# An antibody Fv against shikimate kinase

The surface covered by this antibody lay mostly near the C-terminal end of its target, a shikimate kinase from Salinivirgaceae. It took in a helix bearing aromatic, aliphatic and charged side chains, the strand beside it, and the last residues of the chain.

Target sequence: MRVYLVGFMSAGKTTLGFQLARHLRMRFMDLDQCISETEGDSVQDIFEKYGETYFRKKEQQALHNTFTVQQTVIATGGGTPVHFDNMEQMIKHGLTFYLQLPRESIIKRLEKSARERPLIKNKSQEELNRFIEELFEQRKAFYEKAHFEVDASNKNALHYITRILSGYMY

Starting Fv: VH: QVQLQQSGAELVRPGASVTLSCKASGYDFLESPMHWVKQTPVHGLEWIGTIYPGFGIVAYNQKFKGKAILTAGKSSSTAYMELRSLTSEDSAVYYCTGVDNGLVYWGQGTLVTVSA VL: DVVMTQTPLSLPVSLGDQASISCRSSQSVVDDDGINYLHWYLQKPGQSPNLLIYKASNRASGVPDRFSGSGSGTDFTLKISRVEAEDLGVYFCSQVLFLPHTFGGGTKLEIK

A model of the two together, with the target as the first chain:
């Protein structure tokens, strides 16, 4: 079994993904962490040194390396589904879950961590709000291709995903 | 004892919509999935989608997204499938099916005939 | 989508014969724990499909021991040791590891 978590930045893919993997006795992979380990740099440093085009190519390569792993939950970056045929490949190679949050909740979470995210670094509050709304509208259609859509703010989200995965296997 | 009781045969015109039902008894409706499957002589069995009534979650085969709409009445333990913009290609037997305690159950099927 | 290919499409038999049905998947349907997420169904005339074999080799409740499933990964076989009249109908394999769930095209077991 291979599970992909997709969704906008700060949707809780890493936190919920780690909890889900531990609950199911599966391995956990964070795609951004895999890229950073392979390149020897943080995602921010990769963007600054080599630019987004380079990062997206490395992201695609890291994603392709996941197609042979088993019993693994993979948390993807917010941009992963949007580039190349990545979303189509994730749908083909595993079960895809779109973790949803209201835009307001996403904005609040990002205000606390904006310096750590290359696409939103150095933006004012108003610029951040406008950027987030525009970026989400651009990406929403890709996330909505996932097999399942789950409200990440729901305290029962972990239970629902666990029950879906159990019922799926019959 | 689990039973999945489906609604009766439908004779409908092209362009119309129809809603099929599947009433569950003895089934853990709120914690268990309900799948919908299409059967034709030409294409065999095709998975349409799945509803998780207690979670409010639906998954669709992309082939049927927009064609089929899955809903549920929690208090009536009834799953529904609306088929929209009917064409002759939608003429089929439609099944609801689910799993409870590792056992697989199928409804009796509903024949939908789309004819001018 | 994972394509499930059954052979033969039609299998004429005499009662008491052994029957063998093949199912091949375009992708492996086995996980790291060696569990094959492949099921076999029988649809008797005028009836809904009924589960015969789950996870490649496990007989469902009430299924006679003349039915056996085998195989792993991409290649699976259903065997009937001695065909009885009640075994006639269409046999389907299905995979449930990937979405969409997909079915084989069916094998009709019929009298010569």
């Amino acid at each position: 079994m291979r599970v992909y978590l997709v969704g906008f930045m700060s949707a809780g893919k890493t936190t919920l993904g780690f909890q889900l993997a531990r609950h199911l006795r599966m391995r956990f992979m964070d795609l951004d962490q895999c890229i950073s380990e392979t390149e020897g740099d943080s995602v921010q440093d990769i963007f600054e040194k080599y630019g987004e085009t380079y990062f997206r190519k490395k992201e695609q390569q890291a994603l392709h390396n996941t197609f042979t792993v088993q019993q693994t939950v993979i948390a993807t970056g917010g941009g992963t589904p949007v580039h190349f045929d990545n979303m189509e490949q994730m749908i083909k190679h595993g079960l895809t879950f779109y973790l949803q949050l209201p835009r307001e909740s996403i904005i609040k979470r990002l205000e606390k961590s904006a310096r750590e995210r290359p696409l939103i670094k150095n933006k004012s509050q108003e610029e951040l709000n406008r950027f987030i709304e525009e970026l989400f509208e651009q990406r929403k259609a890709f996330y909505e291709k996932a097999h399942f859509e789950v409200d990440a703010s729901n305290k029962n989200a972990l239970h629902y995903i666990t029950r879906i995965l159990s019922g799926y296997m019959y | 004892q689990v039973q999945l009781q489906q609604s009766g045969a439908e004779l409908v015109r092209p362009g119309a919509s129809v809603t099929l039902s599947c009433k569950a008894s003895g089934y853990d409706f709120l914690e268990s999935p309900m799948h919908w499957v299409k059967q034709t002589p030409v294409h065999g069995l095709e998975w349409i989608g799945t509803i998780y009534p207690g979670f409010g979650i639906v998954a669709y085969n992309q082939k049927f997204k927009g064609k089929a709409i899955l809903t549920a009445g929690k208090s009536s333990s009834t799953a529904y499938m609306e088929l929209r913009s009917l064409t002759s290609e939608d003429s089929a037997v439609y099944y609801c099916t689910g799993v409870d305690n590792g056992l697989v159950y199928w409804g009796q099927g509903t024949l939908v005939t789309v004819s001018a | 989508d994972v394509v499930m290919t059954q052979t033969p499409l039609s299998l004429p038999v005499s009662l008491g014969d052994q029957a063998s049905i093949s199912c091949r998947s375009s992708q492996s349907v086995v996980d790291d724990d060696g569990i094959n997420y492949l099921h076999w169904y029988l649809q008797k005339p005028g009836q809904s499909p009924n589960l015969l074999i789950y996870k490649a080799s496990n007989r469902a409740s009430g299924v006679p021991d003349r039915f056996s499933g085998s195989g792993s990964g991409t290649d699976f076989t259903l065997k009937i040791s001695r065909v009885e009249a009640e075994d006639l109908g269409v046999y389907f394999c299905s995979q449930v590891l990937f979405l969409p769930h997909t079915f084989g095209g069916g094998t009709k077991l019929e009298i010569k």

All structures and outcomes here were computed rather than measured, with each sequence change judged by how convincing its predicted interface looked. Residues are numbered sequentially along each chain, and antibody residues are marked VH or VL.

At the start, VH CDR-H2 lay against the target's Phe148, Tyr160 and Ile164, while VH Glu31 formed a salt bridge with Arg163. The VL loops gathered around the target's tail, Tyr168 to Tyr170. Each mutant was built on the best design so far, called the working design, and compared with it.

## The helix and the tail

The first mutant combined VH Phe55 to Tyr with VL Asp31 to Tyr, and its predicted recognition of the target improved over the starting design. VH Phe55 had rested against the target's Tyr160 and Arg163. Tyrosine, the same ring with a hydroxyl added, kept both contacts and hydrogen bonded to Arg163. VL Asp31 had only grazed the target, whereas the larger tyrosine packed against Met1 and Met169, whose flexible, nonpolar side chains suit an aromatic partner. Either substitution could have supplied the gain, and both were carried forward.

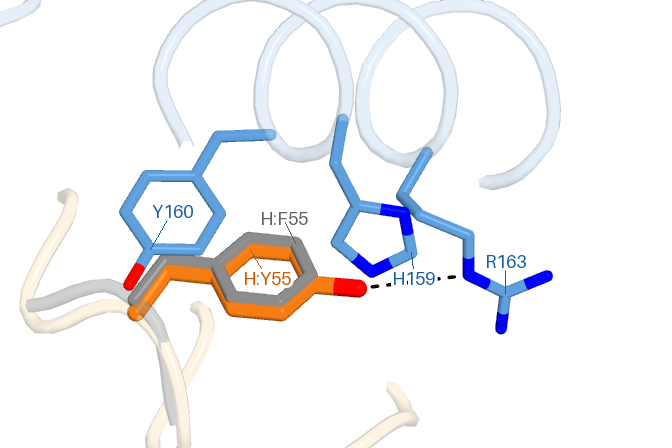
VH Phe55 to Tyr beside the target's His159, Tyr160 and Arg163, with the old side chain gray, the new one orange and target residues blue. Dashes in these pictures mark polar contacts in a single prediction; a bond that most other predictions lack is treated as absent in the text.

VL Tyr37 to Arg made the binder stickier toward the target in the model. The tyrosine had packed on the target's Met169. Arginine kept that contact and added hydrogen bonds to the backbone of Tyr168 and Met169, a natural job for a long side chain tipped with donors. VL His101 also engaged the target's Tyr168 more fully. These gains apparently outweighed the loss of several contacts with Tyr170, and the arginine joined the working design.

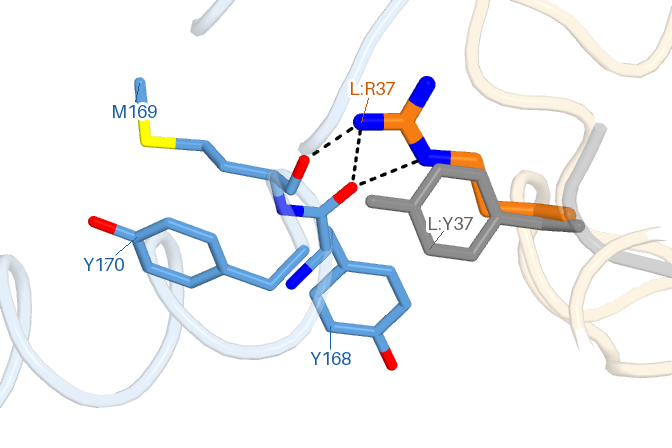
VL Tyr37 to Arg with the target's Tyr168, Met169 and Tyr170.

With VL Ile35 to Thr introduced, predicted affinity fell. Isoleucine had only brushed the target's Met169, and threonine made no lasting contact. The larger shifts were nearby: VL Tyr31 and Asp32 gained contacts, but VL Leu99 and His101 lost interactions with the target's Tyr168. That weakened hold may explain the drop, and isoleucine stayed.

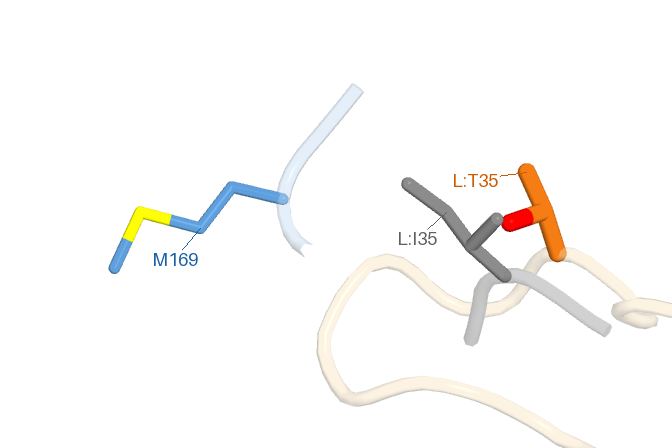
VL Ile35 to Thr near the target's Met169.

## CDR-H3 and CDR-H2

The outcome of VH Val104 to Ala was no real change in predicted binding. Neither side chain touched the target consistently in this design, so trimming this CDR-H3 residue removed little from the interface. Valine was retained.

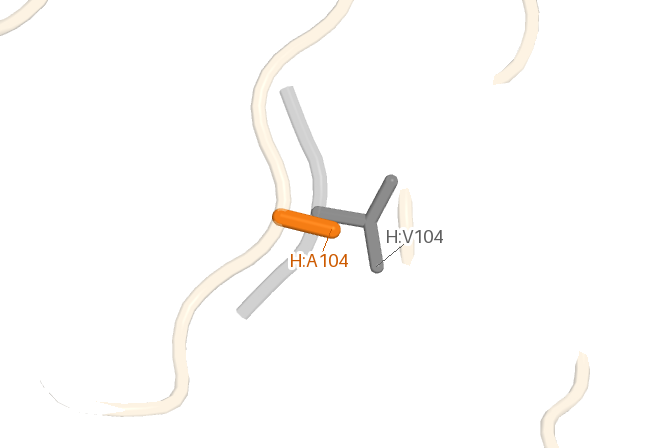
VH Val104 to Ala, with no target residue close enough to be drawn.

The modeled complex suggested that VH Tyr55 to Ile greatly loosened binding. Isoleucine still reached the target's Tyr160 and picked up Ile164, but it lost both the packing and the hydrogen bond with Arg163. A new backbone hydrogen bond from VH Leu30 to that arginine did not make up the difference. Both phenylalanine and tyrosine had lain against Arg163, which suggests that a flat ring mattered here more than hydrophobicity alone. The substitution was dropped.

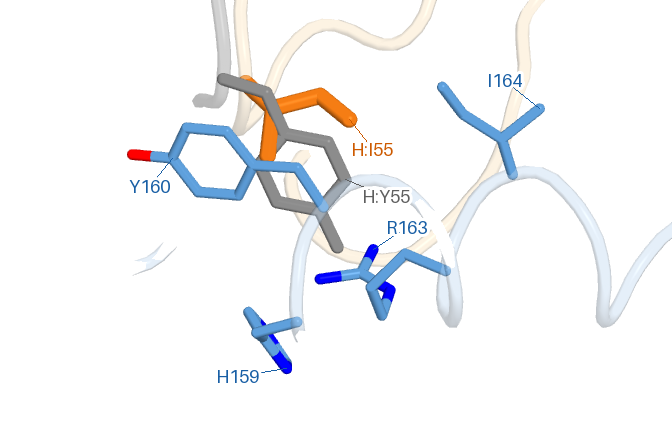
VH Tyr55 to Ile among the target's His159, Tyr160, Arg163 and Ile164.

## The VL loops around the tail

In the VL Lys55 to Tyr mutant, predicted recognition was poorer than in the working design. This CDR-L2 lysine had scarcely met the target's Tyr170, while tyrosine packed against it. The contacts do not explain why that was unfavorable, and lysine was kept.

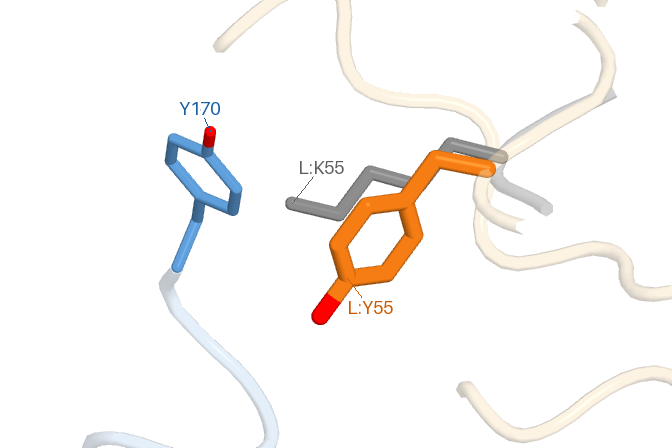
VL Lys55 to Tyr next to the target's Tyr170.

VL Asp33 to Lys rendered the binder stickier in the prediction. Aspartate had made a glancing contact with the target's Met169, and lysine had no steady partner, so the benefit was probably indirect. VL Tyr31 now packed on and hydrogen bonded to the target's Gln71, while VL Arg37 gave up its bond to the Met169 backbone. Reversing a charge beside VL Asp32 may have let CDR-L1 settle differently. This mutant became the working design.

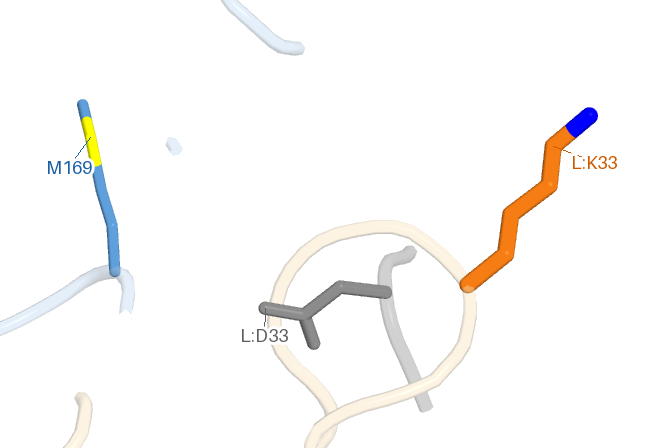
VL Asp33 to Lys near the target's Met169.

## Ile164 and Tyr168

With VH Tyr52 to Trp and VL His101 to Phe introduced together, computed affinity fell. Tryptophan kept the tyrosine's contact with the target's Ile164 and extended to Phe148. Phenylalanine, which lacks histidine's polar ring nitrogens, lost both the hydrogen bond and the packing with Tyr168. VL Tyr31 also let go of the target's Gln71. The lost Tyr168 interaction is a plausible cause, but neither substitution was tested alone, and neither was kept.

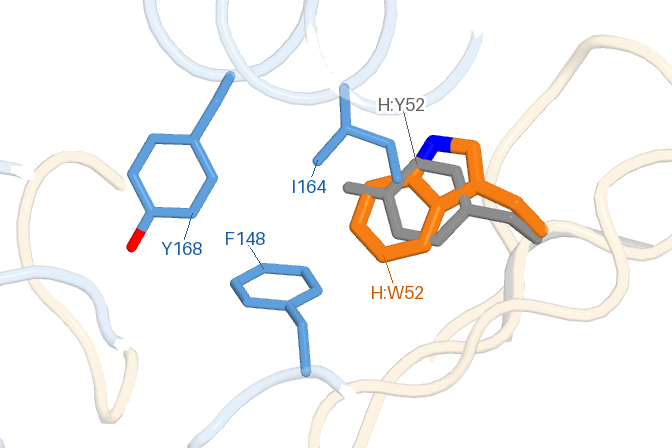
VH Tyr52 to Trp with the target's Phe148, Ile164 and Tyr168.

## CDR-L1

VL Ile35 to Thr, tried again now that VL Lys33 was present, produced no real change in predicted binding. Here isoleucine packed on the target's Tyr170. Threonine only skimmed Met169 and Tyr170, but VL Lys55 moved against Tyr170, perhaps compensating. No loss at Tyr168 appeared this time, so the cost of this substitution seemed to depend on the surrounding loop. Isoleucine remained.

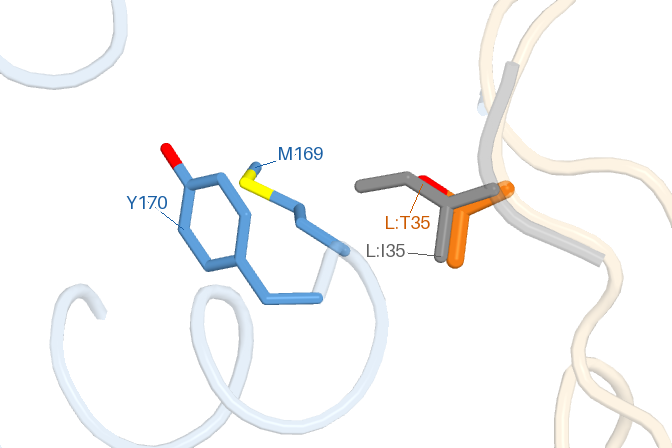
VL Ile35 to Thr beside the target's Met169 and Tyr170.

Modeling indicated that VL Tyr31 to Glu loosened binding sharply. Tyrosine had packed on the target's Met1, Gln71 and Met169 and hydrogen bonded to Gln71, whereas glutamate kept only a faint touch on Met169. VL Asp32 gained a bond to the Met1 backbone, and VH Glu31 lost its backbone bond to the target's Arg163. Like the original aspartate, glutamate seemed a poor match for a patch lined with methionines. This single substitution showed the tyrosine's value in the model, and it stayed.

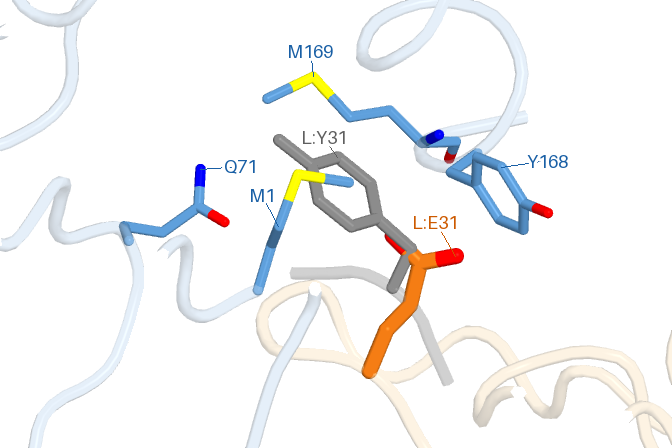
VL Tyr31 to Glu among the target's Met1, Gln71, Tyr168 and Met169.

## CDR-H3 and the edge near Tyr170

In the VH Gly102 to Ser mutant, predicted recognition was about equal to that of the working design. Neither residue held a contact with the target, and the loop apparently tolerated a small side chain. Glycine was left in place.

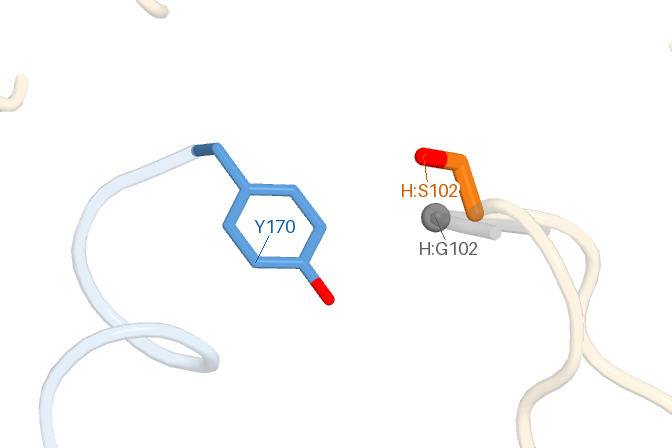
VH Gly102 to Ser near the target's Tyr170.

Pairing VH Val104 to Ala with VL Ile35 to Thr left the modeled binder no more or less sticky. VH position 104 again stayed clear of the target. Threonine gave up isoleucine's packing on the target's Tyr170, while VL Lys55 packed on that residue and hydrogen bonded to its backbone. The exchange appeared to be an even one, and the pair was not adopted.

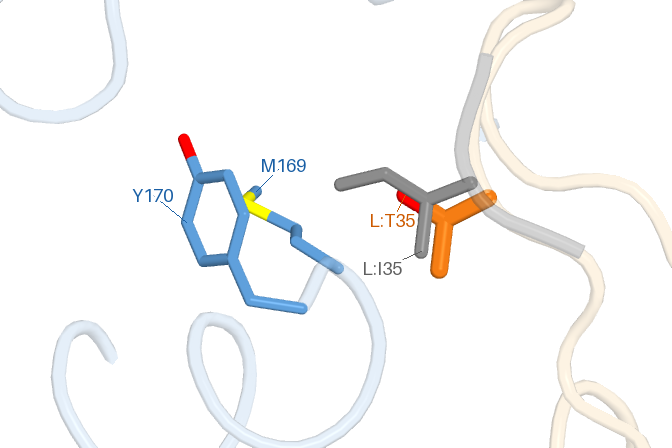
VL Ile35 to Thr, from the double mutant, with the target's Met169 and Tyr170.

## CDR-H2 against the strand

With VH Ala59 to Phe introduced, predicted affinity fell steeply. Alanine's methyl group had sat directly against the target's Phe148. The mutant yielded no reliable bound structure, so its contacts could not be read, but a phenyl ring probably did not fit where a methyl had. Alanine was kept.

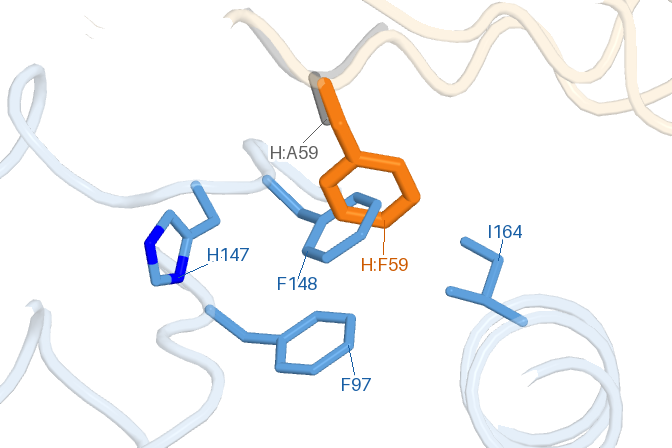
VH Ala59 to Phe, laid onto the earlier design's pose, with the target's Phe97, His147, Phe148 and Ile164.

The outcome of VH Ile57 to Pro was a large loss of predicted binding. Isoleucine had bridged the target's strand and helix, touching Phe148, Val150, Tyr160 and Ile164. The model could not place this mutant with confidence either. Proline has less reach, lacks a backbone NH and restricts loop shape, so it may have both emptied that hydrophobic site and distorted CDR-H2. It was discarded.

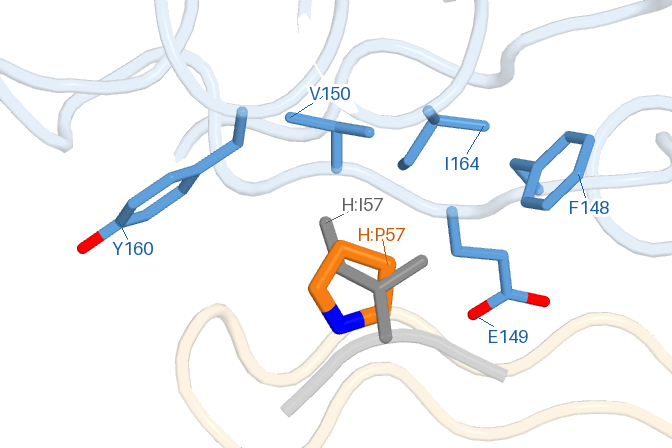
VH Ile57 to Pro with the target's Phe148, Glu149, Val150, Tyr160 and Ile164.

## What this surface wants

The best design carried VH Phe55 to Tyr, VL Asp31 to Tyr, VL Asp33 to Lys and VL Tyr37 to Arg. Its interface was confidently modeled, and its predicted binding was far better than at the start.

Final Fv: VH: QVQLQQSGAELVRPGASVTLSCKASGYDFLESPMHWVKQTPVHGLEWIGTIYPGYGIVAYNQKFKGKAILTAGKSSSTAYMELRSLTSEDSAVYYCTGVDNGLVYWGQGTLVTVSA VL: DVVMTQTPLSLPVSLGDQASISCRSSQSVVYDKGINRLHWYLQKPGQSPNLLIYKASNRASGVPDRFSGSGSGTDFTLKISRVEAEDLGVYFCSQVLFLPHTFGGGTKLEIK

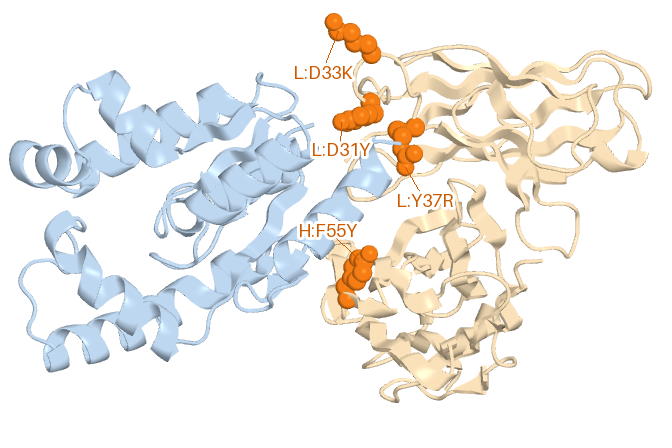
The whole final complex, with the target pale blue, the binder pale orange and side chains that differ from the start as orange spheres.

On the helix and strand, the predictions favor an aromatic ring at VH 55 against the target's Tyr160 and Arg163, a branched hydrophobic residue at VH 57, and a small one at VH 59 facing Phe148. The salt bridge from VH Glu31 to Arg163 and the packing of VL Leu99 on Leu95, His147, Phe148 and Tyr168 were present in both the starting and final designs, though neither position was varied.

Around the tail, they favor tyrosine at VL 31 across the target's Met1, Gln71 and Met169, arginine at VL 37 donating hydrogen bonds to the backbone, and lysine over aspartate at VL 33. With less certainty, they favor keeping histidine at VL 101 to bond with Tyr168.

They argue against isoleucine at VH 55, proline at VH 57, bulk at VH 59, an acid at VL 31 and tyrosine at VL 55. Threonine at VL 35 was neutral at best, and small changes in CDR-H3 made little difference. Extra packing on the target's Tyr170 did not itself improve predicted binding.